Q: The target is the CUB domain of human mannan-binding lectin serine protease 1: HTVELNNMFGQIQSPGYPDSYPSDSEVTWNITVPDGFRIKLYFMHFNLESSYLCEYDYVKVETEDQVLATFCGRETTDTEQTPGQEVVLSPGSFMSITFRSDFSNEERFTGFDAHYMAV

The starting binder is this nanobody: QVQLQESGGGLVQAGGSLRLSCTTSGFTSSIKIMSWFRQAPGEEREFVGAILVEFGVMDYADSVKGRFTISRDNAKNTFYLQMNSLKTEDTAVYYCAASKRMVPSGIKEEQFDYWGQGTQVTVSS

The two are predicted to dock like this:
């Protein structure tokens, strides 16, 4: 499931937010803004299941040709895997964000709430 | 509670200009998004433009891009919609709306809790 976004600012959230996200889910948001702008993405809340190298549940932020960041984990315990207060800034006018969850979750995780804006 | 009041509507010739005002009162510091919508007779209310208040980032519908500009005057708690190069298809009731929350991309009227009563703009040929 892919969502195309072309507004100058907005909010994206994992499925079910603020309730637990479903298993075996994948959503991609493709953000395109006018030439001359870059995209700033930041997280207001982040709570995903942790895994080695975020290989199971993750939020991946990328451009056409590079991965900018990959995040998972809980903000309270997995500080090196979560975005925390980090801003992800695209080099150009495009950013793709993919949320993926594995088919098996033993605990409930609320997911994420993120904001973006053209800068 | 946030309260909104539009003013500045009226009759104008095609090609002309008009500036609408949206005066805000109440808990105005909590407004995150201010938006303009419009509704022509028999049509659904449509997005015109919005401003992310804290950062001044603006977004416009394609139909008005380059012709309409949002601005604000913090001292007067007022947002403006400057409408230039007006066309007969711009004839509508114009509304300002406010949200205390960030809205999903693809700004829609359902995402706004506070609305003015509207001001009529009529563009004659």
């Amino acid at each position: 499931h892919t969502v195309e976004l072309n507004n100058m600012f907005g909010q994206i959230q994992s499925p079910g937010y603020p309730d637990s996200y479903p298993s075996d889910s994948e959503v991609t948001w493709n953000i395109t803004v006018p030439d001359g702008f870059r995209i700033k993405l930041y997280f207001m809340h982040f709570n995903l299941e942790s895994s080695y190298l975020c290989e199971y549940d993750y939020v991946k932020v990328e451009t056409e040709d590079q991965v900018l960041a990959t995040f998972c984990g809980r903000e309270t315990t997995d500080t090196e895997q979560t975005p925390g207060q980090e801003v992800v800034l695209s080099p150009g006018s495009f950013m793709s964000i993919t949320f993926r969850s594995d088919f098996s979750n033993e605990e409930r995780f609320t997911g994420f709430d993120a904001h973006y804006m053209a800068v | 509670q946030v309260q909104l009041q539009e003013s500045g509507g009226g009759l104008v010739q095609a090609g002309g200009s008009l500036r609408l005002s949206c005066t805000t009162s109440g808990f105005t510091s909590s407004i995150k998004i201010m938006s303009w919508f419009r509704q022509a007779p028999g049509e659904e209310r449509e997005f015109v433009g919005a401003i992310l208040v804290e950062f001044g980032v603006m977004d416009y519908a394609d139909s008005v891009k380059g012709r309409f500009t949002i601005s604000r005057d913090n001292a007067k708690n007022t947002f403006y919609l400057q409408m230039n190069s007006l066309k007969t298809e711009d004839t509508a009731v114009y509304y300002c709306a406010a949200s205390k929350r960030m809205v999903p991309s693809g700004i829609k009227e359902e995402q706004f809790d506070y609305w003015g009563q509207g001001t009529q703009v009529t563009v004659s040929s």

How does it sit?

A: The structures here are computed, and every statement about binding is inferred from them rather than measured. Numbering is sequential along each chain, with no antibody scheme.

The binder's Ile33 in CDR1, Leu52 and Val57 in CDR2, and Ile107 in CDR3 gather around target Phe9. Binder Leu52 and Phe55 cover target Met117, while binder Asp59 hydrogen-bonds to target Asn7. In CDR3, Met102 rests against target Gly10, Gln11 and His115, and binder Val103 pairs its backbone with that of Gln11.

Q: What does p.Pro104Phe/p.Ile107Thr do to the binder?

A: Pro104 grazes target Gln11, and Ile107 leans on target Phe9. The calculation strongly disfavors this candidate. It yields no reliable pose, so contacts cannot explain the result or single out either change.

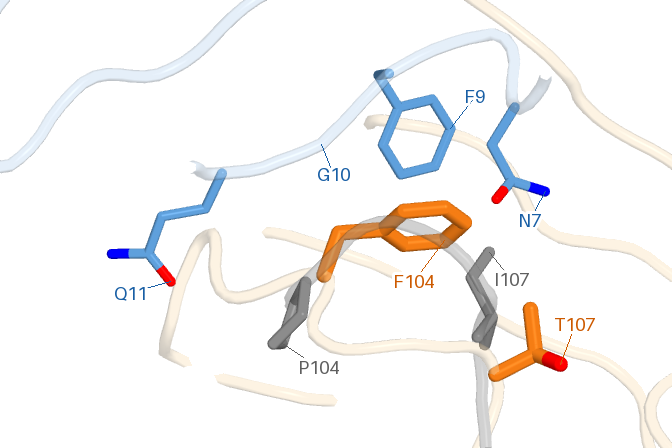
The p.Pro104Phe/p.Ile107Thr changes near target Phe9 and Gln11, with old side chains gray, new ones orange and target residues blue. Here and below, any dashes link polar atoms that lie close in one sampled model; the discussion ignores those that don't recur across predictions.

Q: And p.Phe55Glu/p.Val57Tyr/p.Ser105Leu?

A: Phe55 touches target Met117, Val57 meets target Met8 and Phe9, and Ser105 meets target Leu5. The trio is heavily disfavored, with no dependable placement. A charge beside methionine or crowding by the larger side chains could be responsible.

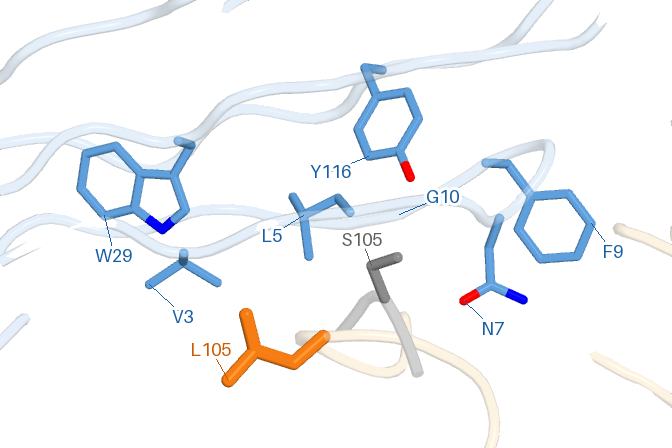
The p.Ser105Leu change among target Leu5, Trp29 and Tyr116.

Q: What about p.Ser105Ala/p.Gly106Ile?

A: Ser105 lies against target Leu5, and Gly106's backbone hydrogen-bonds to target Asn7. The calculation is indifferent, so the start remains the current lead. Ala105 touches target Leu5 and Tyr116 and makes backbone hydrogen bonds to Asn7 and Gln11. Binder Ile106 reaches Leu5 too, but binder Ile107 leaves target Phe9, so gains and losses may cancel.

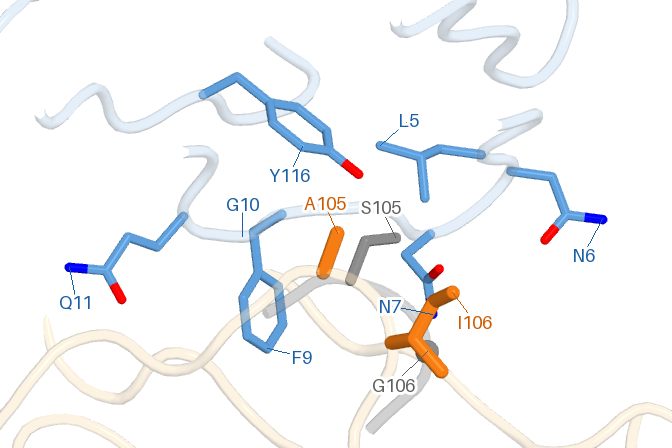
The p.Ser105Ala/p.Gly106Ile changes beside target Leu5, Asn7 and Tyr116.

Q: How does p.Ser105Thr fare?

A: Replacing that serine beside target Leu5 is neither favored nor disfavored. Threonine keeps the contact and adds target Gly10 and Tyr116, apparently to little benefit.

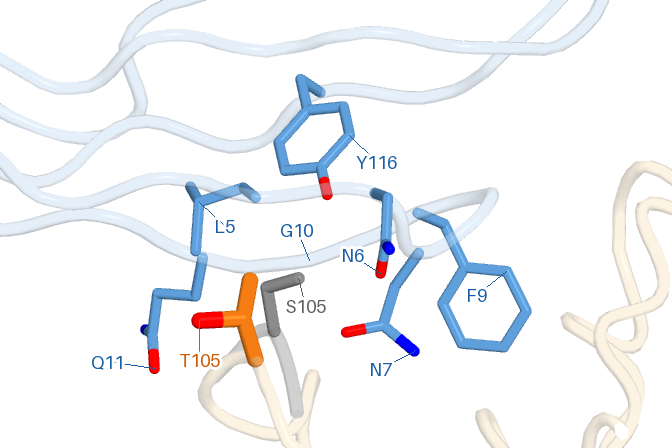
The p.Ser105Thr change with target Leu5, Gly10 and Tyr116.

Q: What comes of p.Met34Leu/p.Leu52Asn/p.Ile107Thr?

A: Met34 has no stable target contact, Leu52 bridges target Phe9 and Met117, and Ile107 also meets target Phe9. This candidate is strongly disfavored, and its pose is uncertain. Making two nonpolar neighbors of that ring polar plausibly undermines the hydrophobic cluster, though no change is isolated.

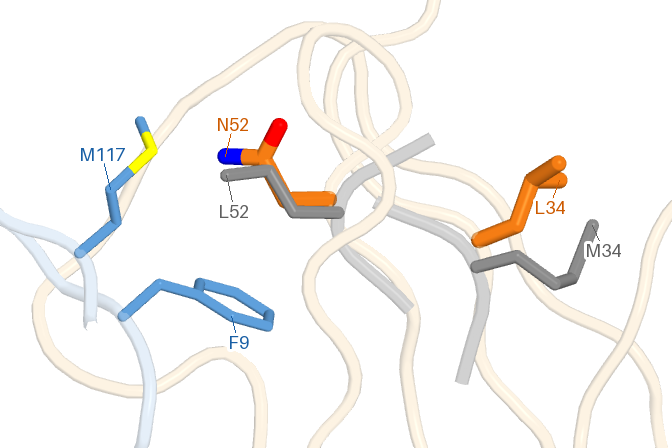
The p.Met34Leu/p.Leu52Asn changes with target Phe9 and Met117.

Q: And p.Met58Thr/p.Pro104Phe/p.Gln111Glu?

A: Met58 skims target Met8, Pro104 skims target Gln11, and Gln111 makes no lasting contact. The calculation slightly favors this candidate, which becomes the current lead.

Phe104 lies against target Gln11 and Gln13, while binder Thr58 and Glu111 stay peripheral. Binder Asp59 gains a hydrogen bond to target Met8's backbone, Val103 reaches target Phe9, and Ile107 reaches target Asn7, although Ser105 leaves target Leu5. A broad ring over the glutamines may help, but Phe104 also appears in the disfavored first candidate, so the accompanying changes seem to matter.

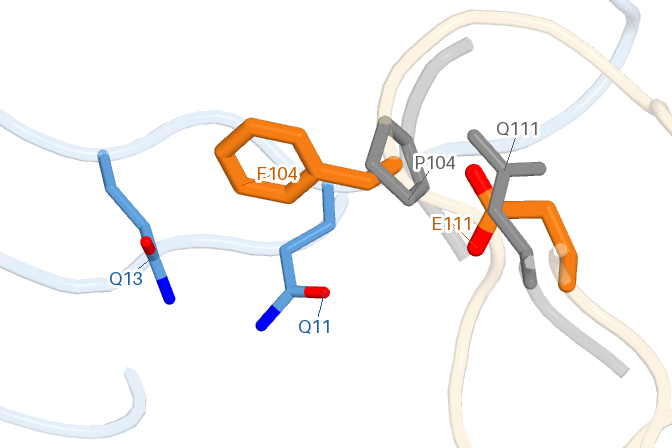
The p.Pro104Phe/p.Gln111Glu changes with target Gln11 and Gln13.

Q: What does p.Ser105Asn do?

A: Ser105 now has no regular partner on the target. The result is level with the current lead, which stays. Asparagine only brushes target Val3, Leu5, Gln11 and Trp29, while binder Phe104 trades target Gln11 for Ile12, suggesting little net gain.

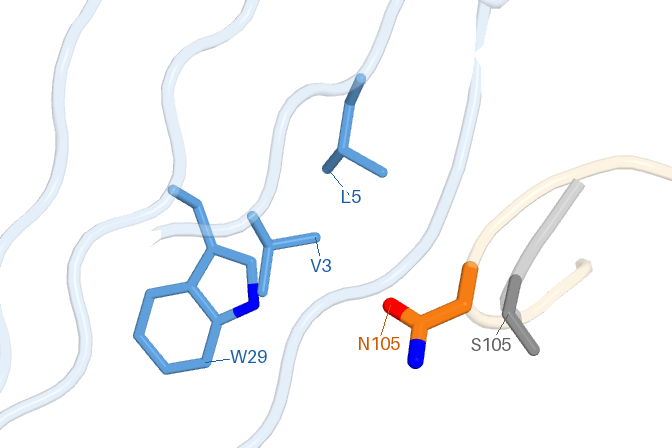
The p.Ser105Asn change near target Val3, Leu5 and Trp29.

Q: How about p.Val57Ile/p.Thr58Leu?

A: Val57 rests on target Met8 and Phe9, and Thr58 just reaches target Met8. The calculation has no preference, and neither change is kept. Ile57 extends to target Met117 as binder Leu52 loses it, so the contact may merely change hands. Binder Leu58 remains marginal.

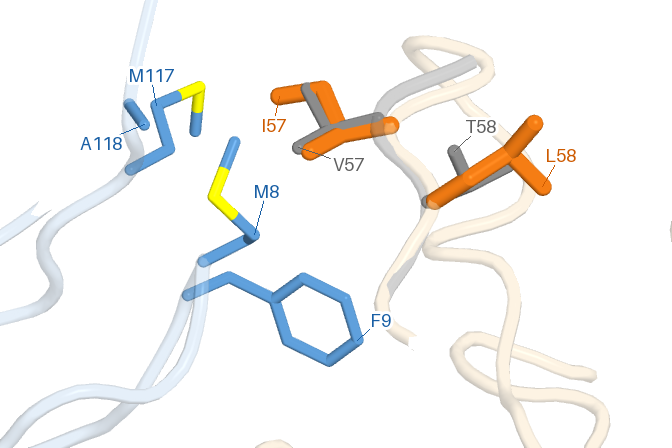
The p.Val57Ile/p.Thr58Leu changes beside target Met8, Phe9 and Met117.

Q: And p.Phe55Tyr/p.Phe112Tyr?

A: Phe55 covers target Met117, whereas binder Phe112 lacks a consistent contact. This pair is favored by the calculation and joins the current lead.

Tyr55 still covers target Met117, and binder Tyr112 stays off the interface. Binder Asp59 loses its hydrogen bond to target Asn7, and Ile107 withdraws from target Asn7 and Phe9. These contacts do not explain the gain. Tyrosine preserves the ring while adding a hydroxyl that might suit an exposed edge, but either change could be responsible.

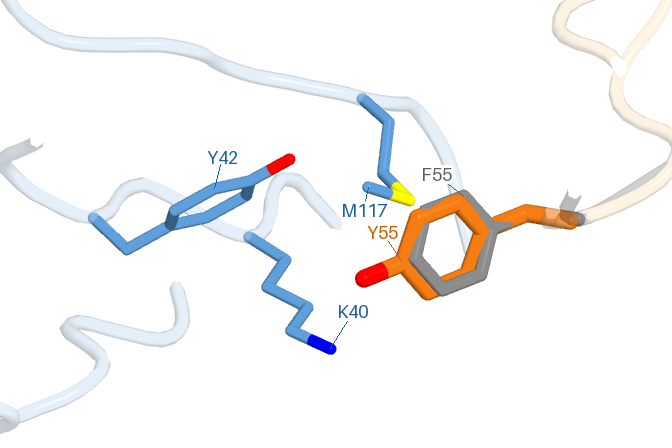
The p.Phe55Tyr change near target Lys40, Tyr42 and Met117.

Q: What happens with p.Tyr55Phe/p.Phe104Asn/p.Ser105Ala?

A: Tyr55 meets target Met117, Phe104 spans target Gln11 and Gln13, and Ser105 grazes target Asn7. The calculation disfavors the combination.

Phe55 retains target Met117, Asn104 hydrogen-bonds to target Gln11's backbone, and Ala105 makes backbone bonds to target Asn7 and Phe9. However, binder Val103 loses both target Phe9 and its backbone pairing with Gln11, and binder Leu52 leaves target Met117. The new hydrogen bonds perhaps fail to repay those losses.

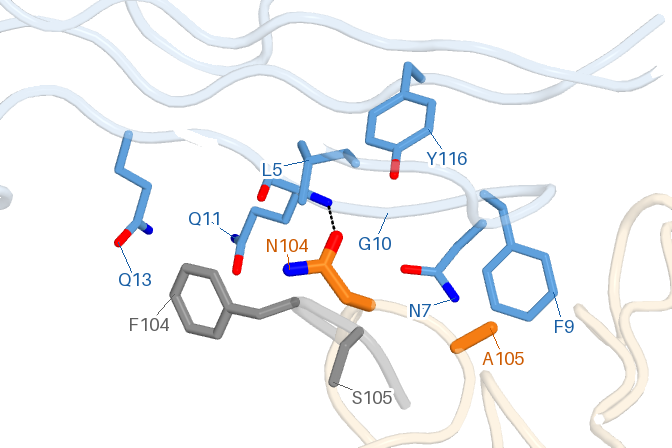
The p.Phe104Asn/p.Ser105Ala changes along target Asn7, Phe9 and Gln11.

Q: What about p.Met34Leu/p.Glu54Arg?

A: Neither original residue holds a contact with the target. The pair is disfavored. Their replacements make none either, so the interface offers no explanation, though altered loop support or the charge reversal might contribute.

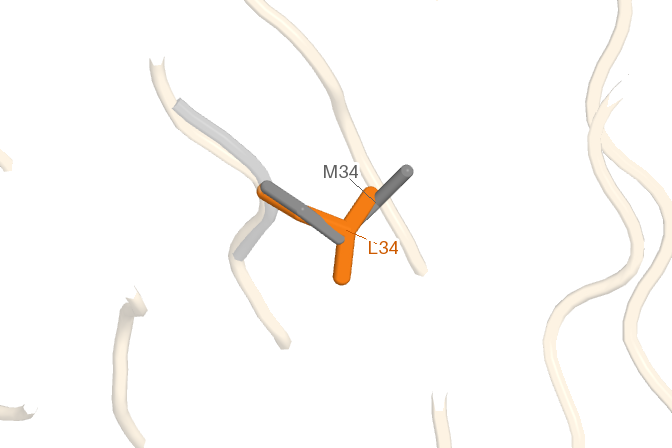
The p.Met34Leu change, with no target residue near enough to draw.

Q: And p.Glu54Arg/p.Thr58Leu/p.Phe104His?

A: Glu54 has no stable partner, Thr58 brushes target Met8 and Phe9, and Phe104 lies on target Gln11 and Gln13. The calculation disfavors this set by a wide margin. His104 keeps both glutamine contacts and adds a backbone bond to target Gln11, but binder Val103 loses target Phe9. Binder Leu58 stays marginal, and Arg54 makes no lasting contact. That arginine recurs in disfavored candidates, making it suspect without isolating it.

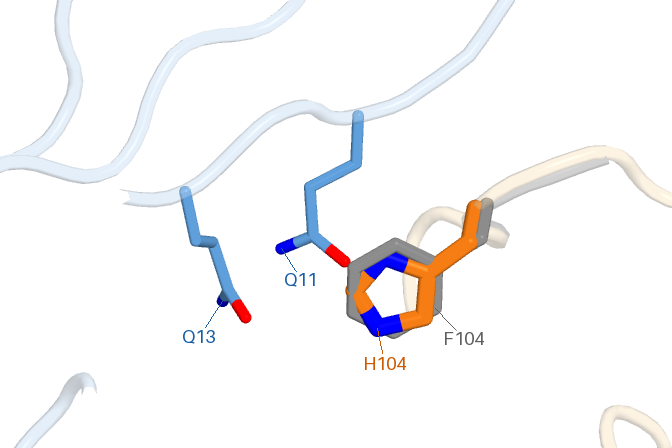
The p.Phe104His change beside target Gln11 and Gln13.

Q: How does p.Ile33Val/p.Tyr55Ile/p.Thr58Tyr fare?

A: Ile33 touches target Phe9, Tyr55 covers target Met117, and Thr58 skims target Met8 and Phe9. This candidate is strongly disfavored and has no trustworthy pose. Losing the flat ring at 55 or adding bulk at 58 may disturb CDR2's fit.

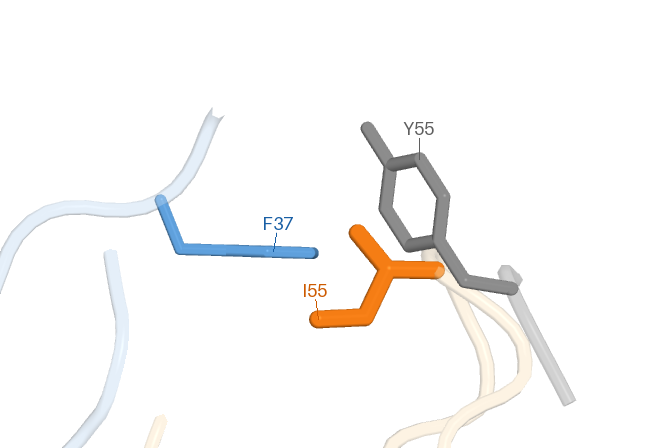
The p.Tyr55Ile change near target Phe37, with the old binder laid onto the new pose.

Q: What does p.Ile107Thr do alone?

A: In the current lead, Ile107 no longer holds a target contact. The calculation is neutral, and isoleucine stays. Threonine also sits clear, while binder Asp59 gains contact with target Asn7. The position seems tolerant here, which need not hold in the starting design, where it touches target Phe9.

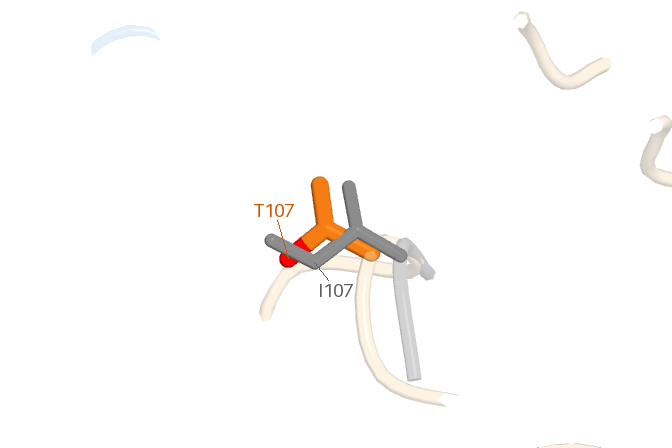
The p.Ile107Thr change, with no target residue within drawing range.

Q: And p.Phe104His/p.Ser105Gln?

A: Phe104 rests on target Gln11 and Gln13, and Ser105 lightly touches target Asn7. This candidate comes out about even and is not kept. His104 pairs backbones with target Gln11, and Gln105 meets target Leu5 and Asn7, perhaps offsetting binder Val103's loss of target Phe9. Histidine therefore looks acceptable at 104, at least with this neighbor.

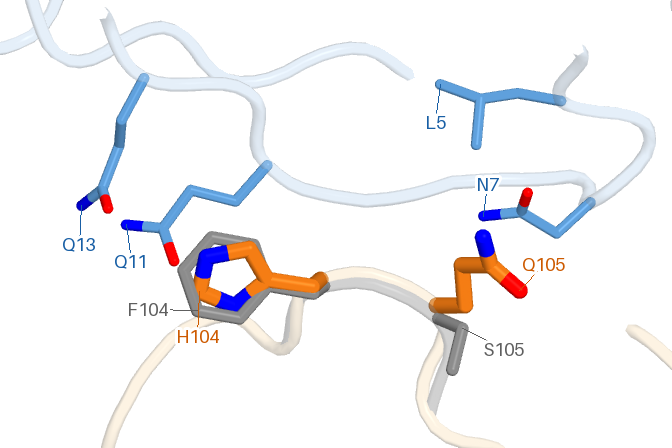
The p.Phe104His/p.Ser105Gln changes with target Leu5, Asn7, Gln11 and Gln13.

Q: What about p.Ile33Val alone?

A: Ile33 sits against target Phe9. The change is slightly favored by the calculation and enters the current lead. Valine keeps that contact with one carbon fewer and may fit more comfortably, though the contacts show no difference. This suggests that the earlier setback involving Val33 owes more to the changes at 55 and 58.

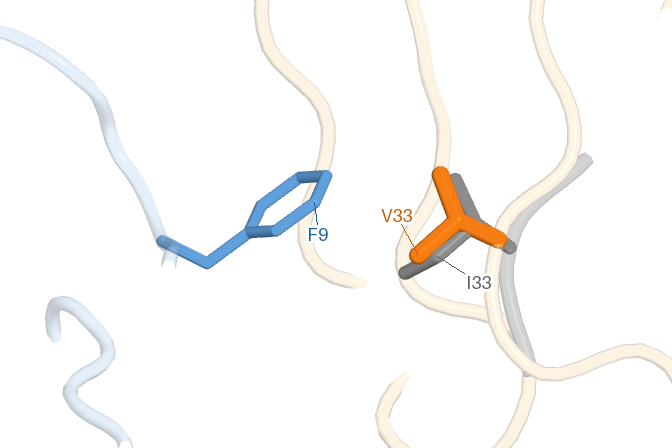
The p.Ile33Val change beside target Phe9.

Q: Where does that leave the design?

A: The best overall carries p.Ile33Val/p.Phe55Tyr/p.Met58Thr/p.Pro104Phe/p.Gln111Glu/p.Phe112Tyr. The calculation strongly favors it over the start and places its interface with confidence.

Its sequence is: QVQLQESGGGLVQAGGSLRLSCTTSGFTSSIKVMSWFRQAPGEEREFVGAILVEYGVTDYADSVKGRFTISRDNAKNTFYLQMNSLKTEDTAVYYCAASKRMVFSGIKEEEYDYWGQGTQVTVSS

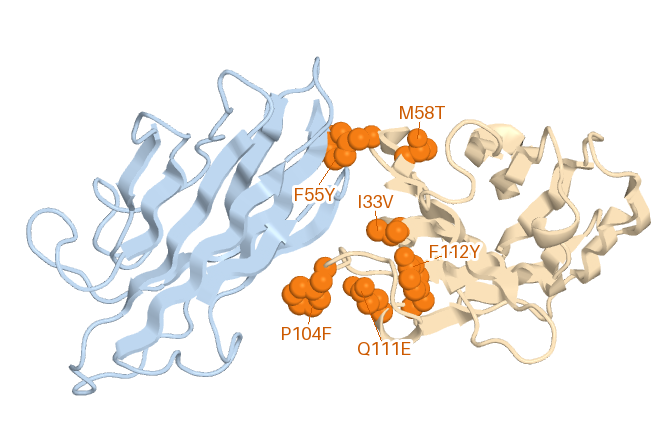
The whole final complex, with the target pale blue, the binder pale orange and side chains differing from the start as orange spheres.

Q: What does this target want from a binder?

A: The predictions favor a hydrophobic cover over target Met8, Phe9 and Met117, made from aliphatic binder residues at 33, 52 and 57 and an aromatic ring at 55. Alongside, binder Asp59 hydrogen-bonds to target Met8's backbone. In CDR3, Met102 lies against target Gly10, Gln11 and His115, Val103 touches target Phe9 while pairing backbones with Gln11, and a ring at 104 covers target Gln11 and Gln13. Binder positions 59, 102 and 103 are never varied, so their importance rests on modelled contacts.

The predictions disfavor candidates that make binder position 52 polar, remove the ring at 55 or put arginine at 54, although each warning comes from combined changes. Extra contacts around 105 bring no clear advantage. Preserving the nonpolar cover and the backbone pairing appears to matter more than adding contacts at the rim.